The target is an anti-sigma factor antagonist from a Leptospiraceae bacterium: MSDSSLSIQKQESGGVTIVKVAGKLDAKTAPGLNNELKGLIAVGKVKLVIDMSGVSYIASAGVGTLKANLVAAKKASGDLRLAGLTSEVRDVLDVLGFTKLFVVTPSVADAMNGL

The starting design is a helical minibinder of 66 residues: SPEVRAEADRLLAAAVRLHAERPERFSDRHRRLLANIQDPSQRAGLDDEQRRSVSRFMREVIEAAQ

Co-folded model of the target and the binder:
Amino acid sequence: MSDSSLSIQKQESGGVTIVKVAGKLDAKTAPGLNNELKGLIAVGKVKLVIDMSGVSYIASAGVGTLKANLVAAKKASGDLRLAGLTSEVRDVLDVLGFTKLFVVTPSVADAMNGL
Amino acid sequence: SPEVRAEADRLLAAAVRLHAERPERFSDRHRRLLANIQDPSQRAGLDDEQRRSVSRFMREVIEAAQ
């Protein structure tokens, strides 16, 4: 049984909420991220950039959380974009067929363009 | 679809067996991805299109390791 953790930091910039995540995004940690993202969308913060540069591992529960909140943000006329994916995390998204659902950029600054 | 799920499961099982028999034939990238996808929680909730993507990947892994 692995001991996994995730840190979540939020920052506002130009009408965009930047959510910086670091650690492992899996079945243990995904609920915490889900609660944070749902909370943001519920108060009208629907332009979201997830800074994934510190994410070392992702499992389908984490991807599912990102997808569910993408759908919610888009429903509220926003978006949820992914920035800074490591090659390992991108590979998992690609294999699971999720990459094409998101705007994925090398940097947070790039992800903010057009939001 | 039970058929799409069964195909993905069959190919995953084949890749796992091949890795156990011939680990030296797997790149680091393929080994890490196989280990990740082996976790049943990674495959929970996938739709048919995503399972087809997994099947496509497993075929590539098997072909590369042969």
């Amino acid at each position: 049984m692995s001991d996994s953790s995730l840190s979540i930091q939020k920052q506002e910039s130009g009408g965009v909420t930047i959510v910086k995540v670091a650690g492992k995004l899996d079945a243990k940690t995904a609920p915490g991220l889900n609660n944070e993202l749902k909370g943001l969308i519920a108060v009208g913060k629907v332009k979201l950039v997830i800074d994934m540069s510190g994410v070392s591992y992702i499992a389908s529960a984490g991807v599912g959380t990102l997808k569910a909140n993408l759908v919610a943000a888009k429903k509220a006329s926003g978006d949820l974009r992914l920035a800074g994916l490591t090659s390992e995390v991108r590979d998992v998204l690609d294999v699971l067929g999720f990459t094409k659902l998101f705007v994925v950029t090398p940097s947070v600054a790039d992800a903010m363009n057009g939001l | 679809s039970p058929e799409v799920r069964a195909e993905a499961d069959r190919l995953l099982a084949a890749a796992v067996r091949l890795h156990a028999e011939r680990p030296e034939r797997f790149s680091d990238r393929h080994r890490r991805l196989l280990a990740n996808i082996q976790d049943p929680s990674q495959r929970a909730g996938l739709d048919d299109e995503q399972r087809r993507s997994v099947s496509r990947f497993m075929r590539e892994v098997i072909e590369a390791a042969q």

The site on the target combines a hydrophobic patch (V63, V92, V95, L96 and F98) with the stretch from Y57 to S60 and the charged residues K67, E88, D91 and D94. At the start, the binder's L33, I37 and F57 rest against target V95, and its R29 forms a salt bridge with target D91.

All structures and binding effects here come from computation, and none has been measured. Each design makes one or more substitutions in the best binder so far, called the baseline, and is compared with it.

## Design 1: positions 53 and 54

Changing S to I at position 53 and V to W at position 54 gives a design predicted to bind worse. In helix 4, the binder's S53 hydrogen bonds to the backbone of target V95. Isoleucine has no hydroxyl for that bond and lies against target G97 instead, while the bulky tryptophan only grazes target V95. Either substitution could be responsible, and neither is kept.

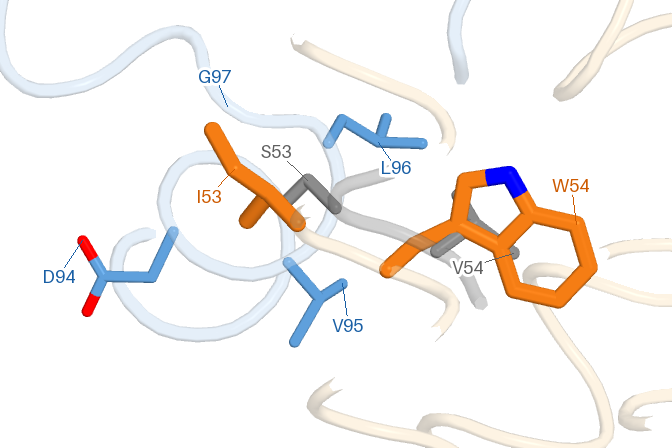
S to I at position 53 and V to W at position 54, with old side chains in gray, new ones in orange and target D94, V95, L96 and G97 in blue. Here and below, any dashes link polar atoms that lie close in one sampled model; only those that persist from model to model count as bonds in the text.

## Design 2: position 46

With L to M at position 46, the design is predicted to bind better and becomes the baseline. The original loop leucine sits against target L96, whereas methionine only brushes L96 and S60. Meanwhile, the binder's S53 gains contact with target L96. The more flexible methionine may let its neighbors settle, but its own contacts don't explain the gain.

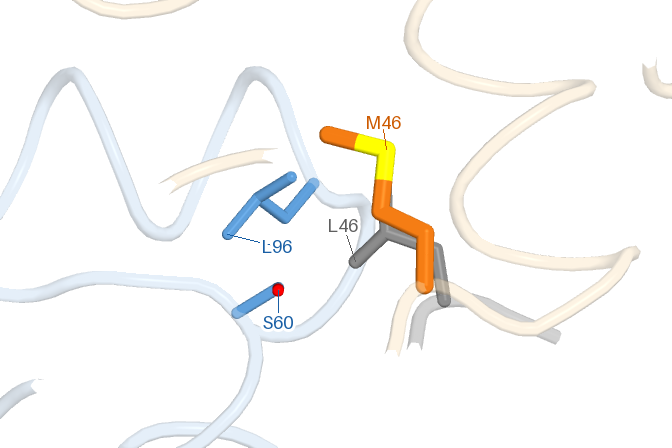
L to M at position 46 near target S60 and L96, with the old binder laid onto the new pose.

## Design 3: positions 24 and 42

Next come E to R at position 24 and Q to L at position 42. The result is predicted to bind better, and both carry forward. Position 24, in a loop, makes no lasting target contact either way. In helix 3, the binder's Q42 hydrogen bonds to the backbone of target I58 and S60, and leucine trades those bonds for packing against target S60, V63, L96 and F98.

The pose shifts too. The binder's N36 and D39 gain hydrogen bonds to target S60, while some contacts go, including binder I37 with target V95. Leucine's fit to the hydrophobic patch is the likely benefit, though the two substitutions are not tested separately.

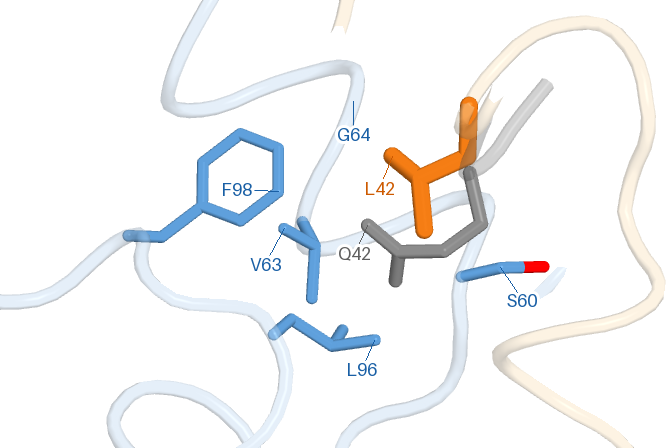
Q to L at position 42 with target S60, V63, L96 and F98, the old binder overlaid on the new pose.

## Design 4: position 50

Shortening Q to N at position 50 yields a design predicted to bind worse, so glutamine stays. From helix 4, it hydrogen bonds to the backbone of target L96 and lies against G97. Asparagine bonds to both backbones and touches target F98, and the binder's E49 gains a salt bridge with target K100. These contacts look favorable and leave the decline unexplained.

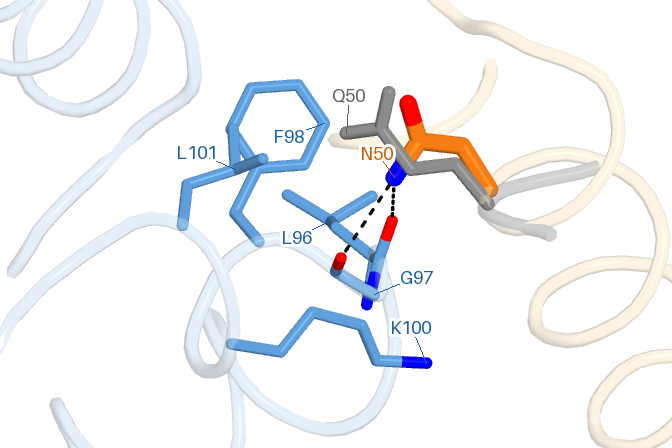
Q to N at position 50 beside target L96, G97, F98 and K100.

## Design 5: position 39

After D to S at position 39, the design is predicted to bind about as well as the baseline, which stands. The loop aspartate touches target S60 and hydrogen bonds to it, while serine hardly reaches it. That bond appears to be worth little, perhaps because water can take its place.

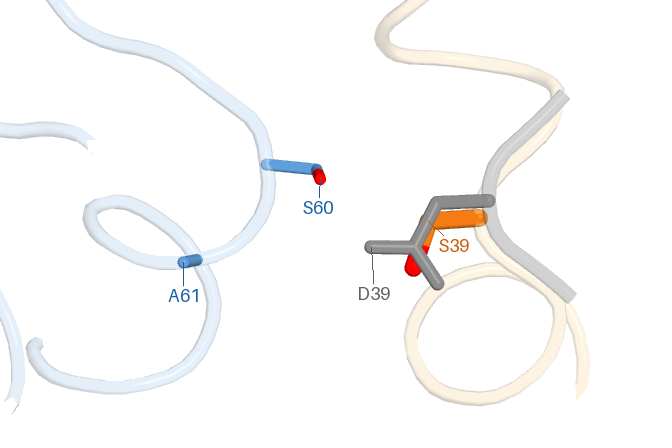
D to S at position 39 beside target S60 and A61.

## Design 6: position 50

The design with Q to E at position 50 is predicted to bind far worse and is dropped. Glutamate forms a salt bridge with target K67 and touches F98, but it cannot donate glutamine's hydrogen bond to the target's L96 backbone. The binder's E49 also loses contact with target K100. A charge beside hydrophobic side chains and backbone carbonyls may cost more than the salt bridge repays.

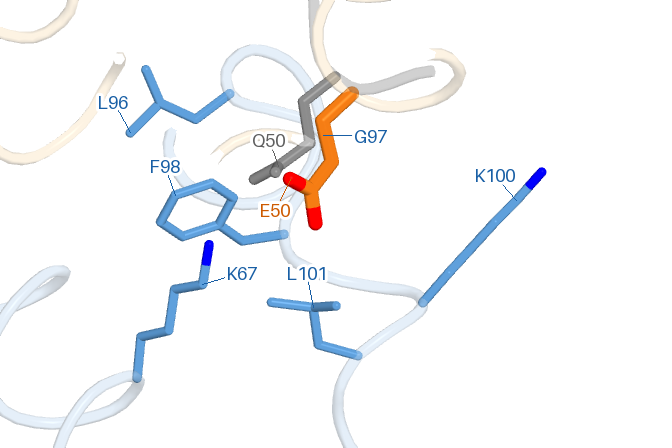
Q to E at position 50 with target K67, L96, G97, F98 and K100.

## Design 7: position 36

Substituting N to I at position 36 makes a design that is predicted to bind better, and it takes over as the baseline. In helix 2, asparagine contacts target A59 and S60 and hydrogen bonds to the S60 backbone. Isoleucine gives up the bond, keeps the packing and extends it to target V92 and L96. Covering more hydrophobic surface probably outweighs the lost bond. Elsewhere, the binder's R32 meets target E88, its Q50 meets target F98, and its E49 forms a salt bridge with target K100.

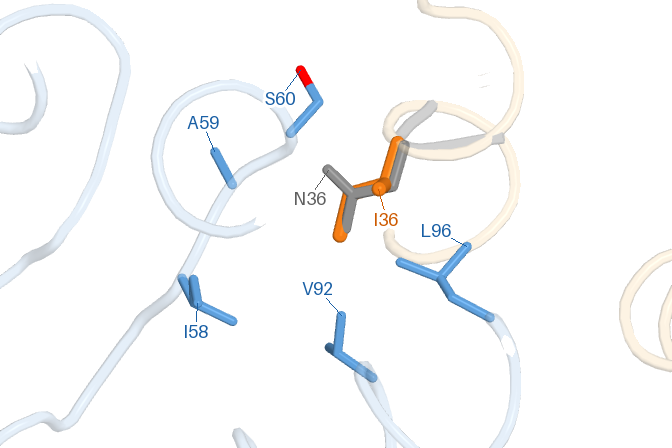
N to I at position 36 among target A59, S60, V92 and L96.

## Design 8: position 39

With D to Y at position 39, the binder is predicted to bind worse, and aspartate remains. Tyrosine still leans on target S60 but makes no hydrogen bond to it. Serine loses that bond with no clear penalty, so the large ring is the more plausible problem in this loop.

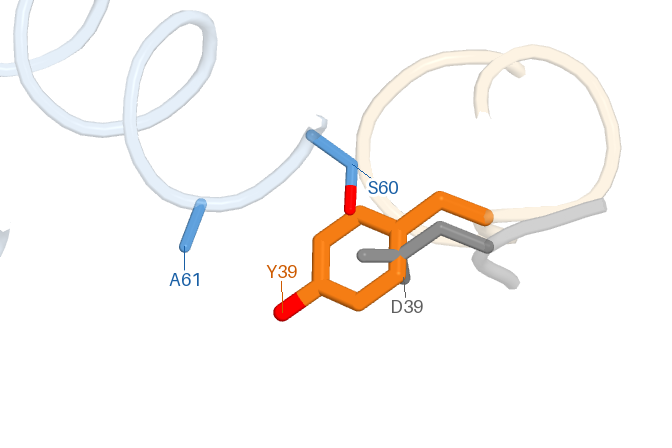
D to Y at position 39 next to target S60 and A61.

## Design 9: positions 8, 30, 35 and 41

This design combines A to L at position 8, H to E at position 30, A to G at position 35 and S to A at position 41. Predicted binding is essentially unchanged, and none is adopted. These residues, spread over helices 1 to 3, have no consistent contact with the target before or after, which fits the outcome.

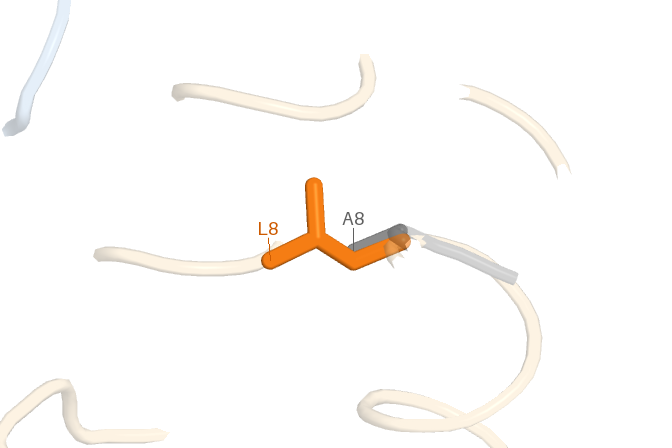
A to L at position 8, with no target residue close enough to draw.

## Design 10: positions 36 and 58

Pairing I to N at position 36 with M to L at position 58 produces a design predicted to bind worse, so the baseline holds. Asparagine recovers its bond to the target's S60 backbone but lets go of V92 and L96. Binder position 58 stays out of the interface. The lost hydrophobic packing is the likely cause, in agreement with design 7.

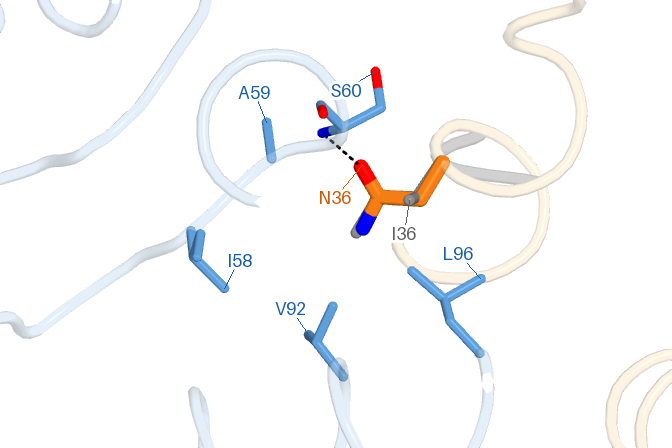
I to N at position 36 among target A59, S60, V92 and L96.

## Design 11: position 54

A single substitution, V to F at position 54, is predicted to make the design bind far worse and is discarded. Valine now rests on target L96, but phenylalanine only skims target V95. The binder's I36 also loses target L96, although its M46 gains contact there. The ring may be too large for this space, as tryptophan may be in design 1.

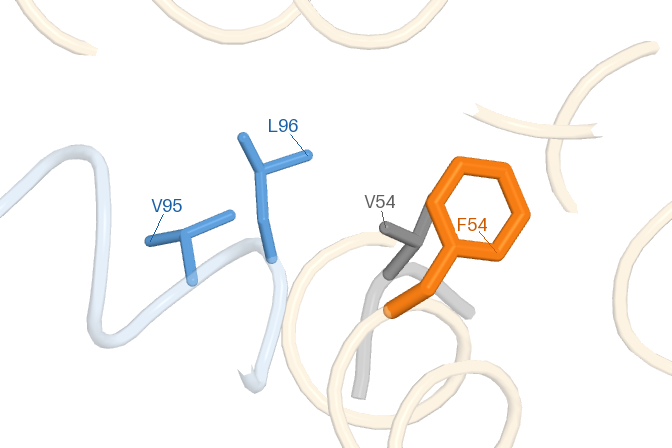
V to F at position 54 beside target V95 and L96.

## Design 12: position 49

Reversing a charge with E to R at position 49 leaves predicted binding about the same, and the baseline is unchanged. The glutamate in helix 4 has a salt bridge with target K100, which arginine merely grazes. That ion pair seems to contribute little.

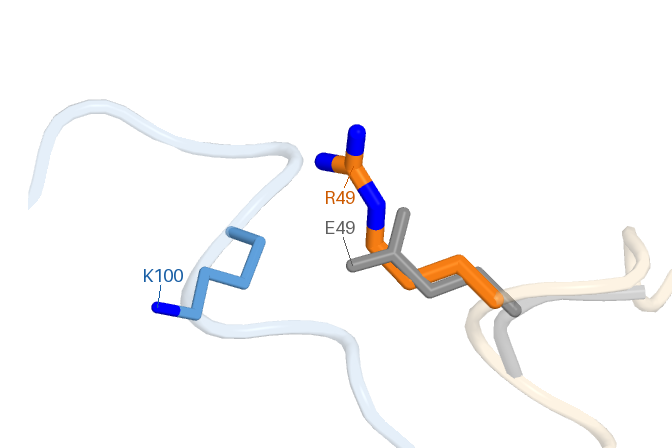
E to R at position 49 near target K100.

## Design 13: positions 15, 36, 45 and 46

Here the substitutions are A to L at position 15, I to R at position 36, G to D at position 45 and M to F at position 46. The design is predicted to bind far worse, and all are dropped.

In a shifted pose, arginine keeps target V92, touches Y57 and bonds to the I58 backbone, but gives up isoleucine's contacts with A59, S60 and L96. Binder position 45 loses its backbone hydrogen bond to target K67, and binder D39 leaves target S60. Phenylalanine does settle against target L96, while position 15 stays off the interface. A charge at position 36 is a reasonable suspect, but its effect cannot be separated from the others.

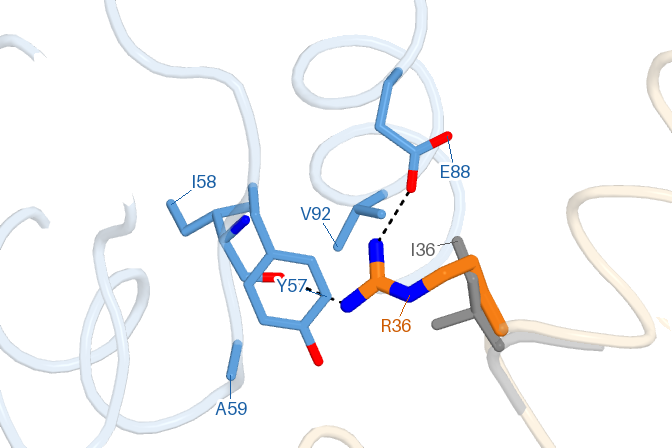
I to R at position 36 with target Y57, I58, A59, E88 and V92, the old binder overlaid on the new pose.

## Design 14: position 5

Trimming R to A at position 5 gives a design predicted to bind much like the baseline, so arginine stays. Neither side chain engages the target from this spot in helix 1.

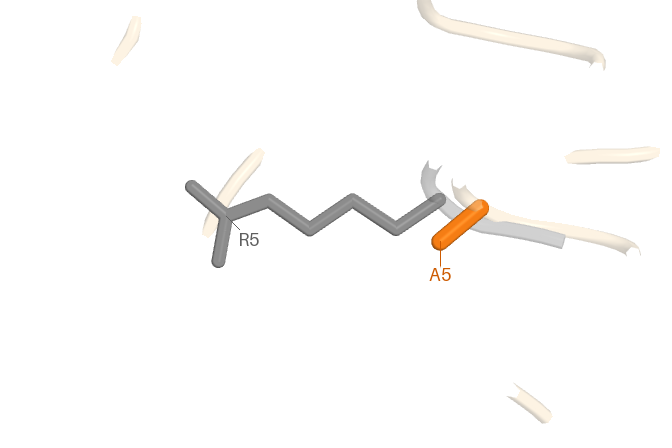
R to A at position 5, with no target residue near enough to show.

## Design 15: positions 9, 25, 54 and 58

This design makes D to E at position 9, R to K at position 25, V to T at position 54 and M to L at position 58. It is predicted to bind better, and all four enter the baseline.

Only position 54 has a steady target contact, and threonine, shaped much like valine, preserves the packing against target L96. The binder's M46 gains contact with target F98, while its Q50 loses the bond to the target's L96 backbone. No single substitution can take the credit, and the contacts offer no clear explanation.

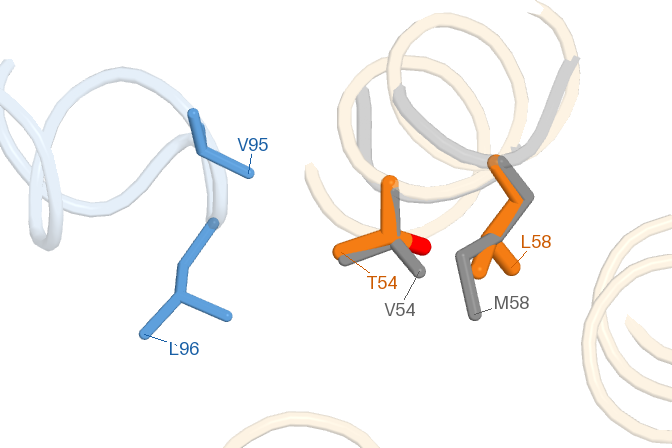
V to T at position 54 and M to L at position 58, with target V95 and L96.

## Design 16: position 54

Going from T to A at position 54, the design is predicted to bind worse, and threonine is retained. Alanine loses target L96 and only brushes V95. The binder's M46 leaves target F98, though its I37 picks up target L96. Together with the aromatic variants, this suggests that a side chain here can be too small as well as too large.

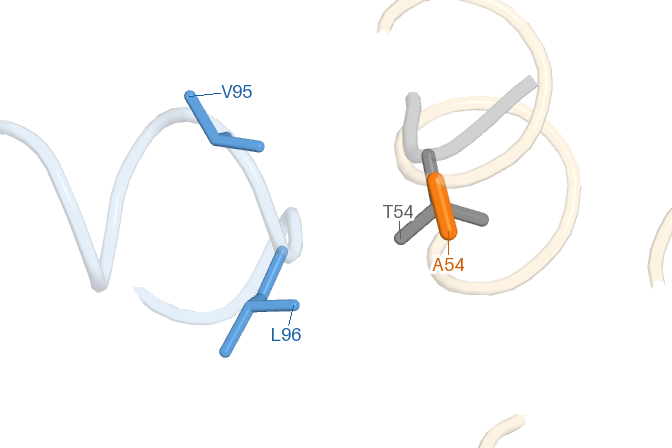
T to A at position 54 beside target V95 and L96.

## Design 17: position 29

The design carrying R to A at position 29 is predicted to bind worse and is set aside. Arginine reaches from helix 2 to form a salt bridge with target D91, and alanine offers no contact in its place. Unlike the ion pair at binder position 49, this one appears to matter.

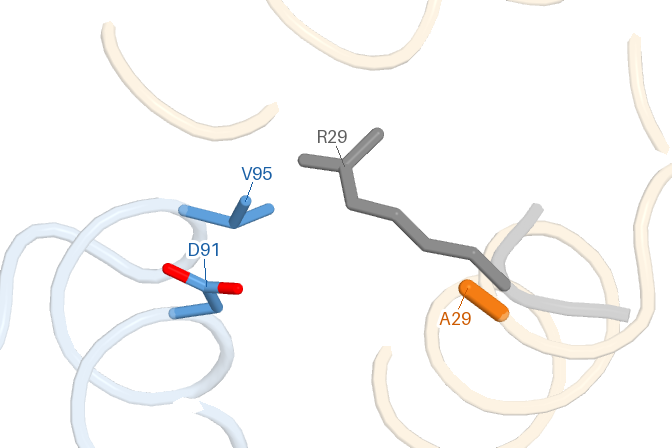
R to A at position 29 near target D91 and V95.

## Design 18: positions 42 and 50

With L to F at position 42 and Q to A at position 50, the design is predicted to bind far worse, and neither is kept. Phenylalanine retains leucine's contacts with target V63, L96 and F98 and adds S60. Alanine loses glutamine's packing against target G97 and F98, and the binder's M46 also loses target F98. Lost packing around position 50, crowding at position 42 or both could account for the drop.

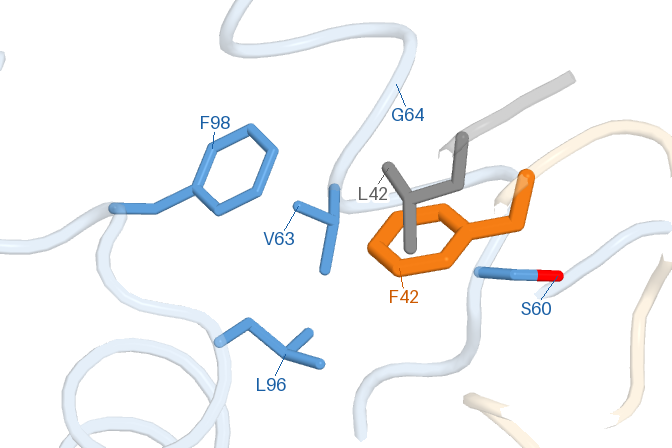
L to F at position 42 among target S60, V63, L96 and F98.

## The final design

The best design overall is design 15: SPEVRAEAERLLAAAVRLHAERPRKFSDRHRRLLAIIQDPSLRAGMDDEQRRSTSRFLREVIEAAQ

It is predicted to bind far better than the start, and its interface is modelled with confidence. Its new residues are E9, R24, K25, I36, L42, M46, T54 and L58.

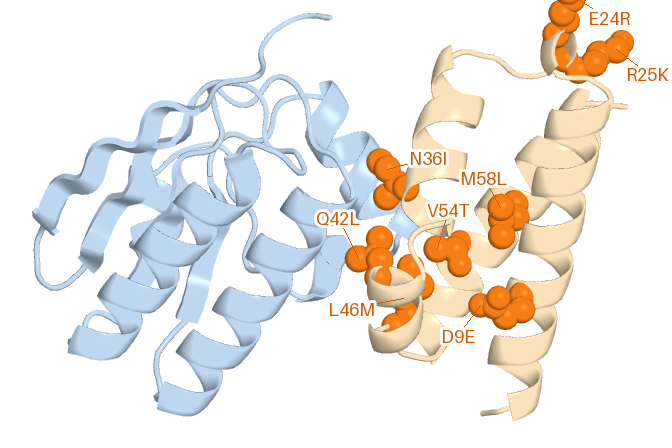
The final complex, with the target in pale blue, the binder in pale orange and side chains that differ from the start as orange spheres.

## What this target wants

The predictions favor medium-sized hydrophobic side chains over the patch around target L96. The binder's I36 spans target A59, S60, V92 and L96, its L42 covers target V63, L96 and F98, and its M46 adds contact with target F98. Binder position 54 suits a small branched residue, valine or threonine. The binder's L33 and F57 also cover target V95, though neither is varied.

Among polar residues, the predictions favor arginine at binder position 29, paired with target D91, and glutamine at position 50, against target G97 and F98. The binder's R32 forms salt bridges with target E88 and D91, and its S53 bonds to the backbone of target D94 and V95, but neither is tested alone. The hydrogen bond from position 39 and the salt bridge from position 49 appear dispensable.

The predictions disfavor aromatic rings or alanine at binder position 54, tyrosine at 39, asparagine at 36, asparagine or glutamate at 50, and alanine at 29. Arginine at 36, phenylalanine at 42 and alanine at 50 also deserve caution, although each appears only alongside other substitutions.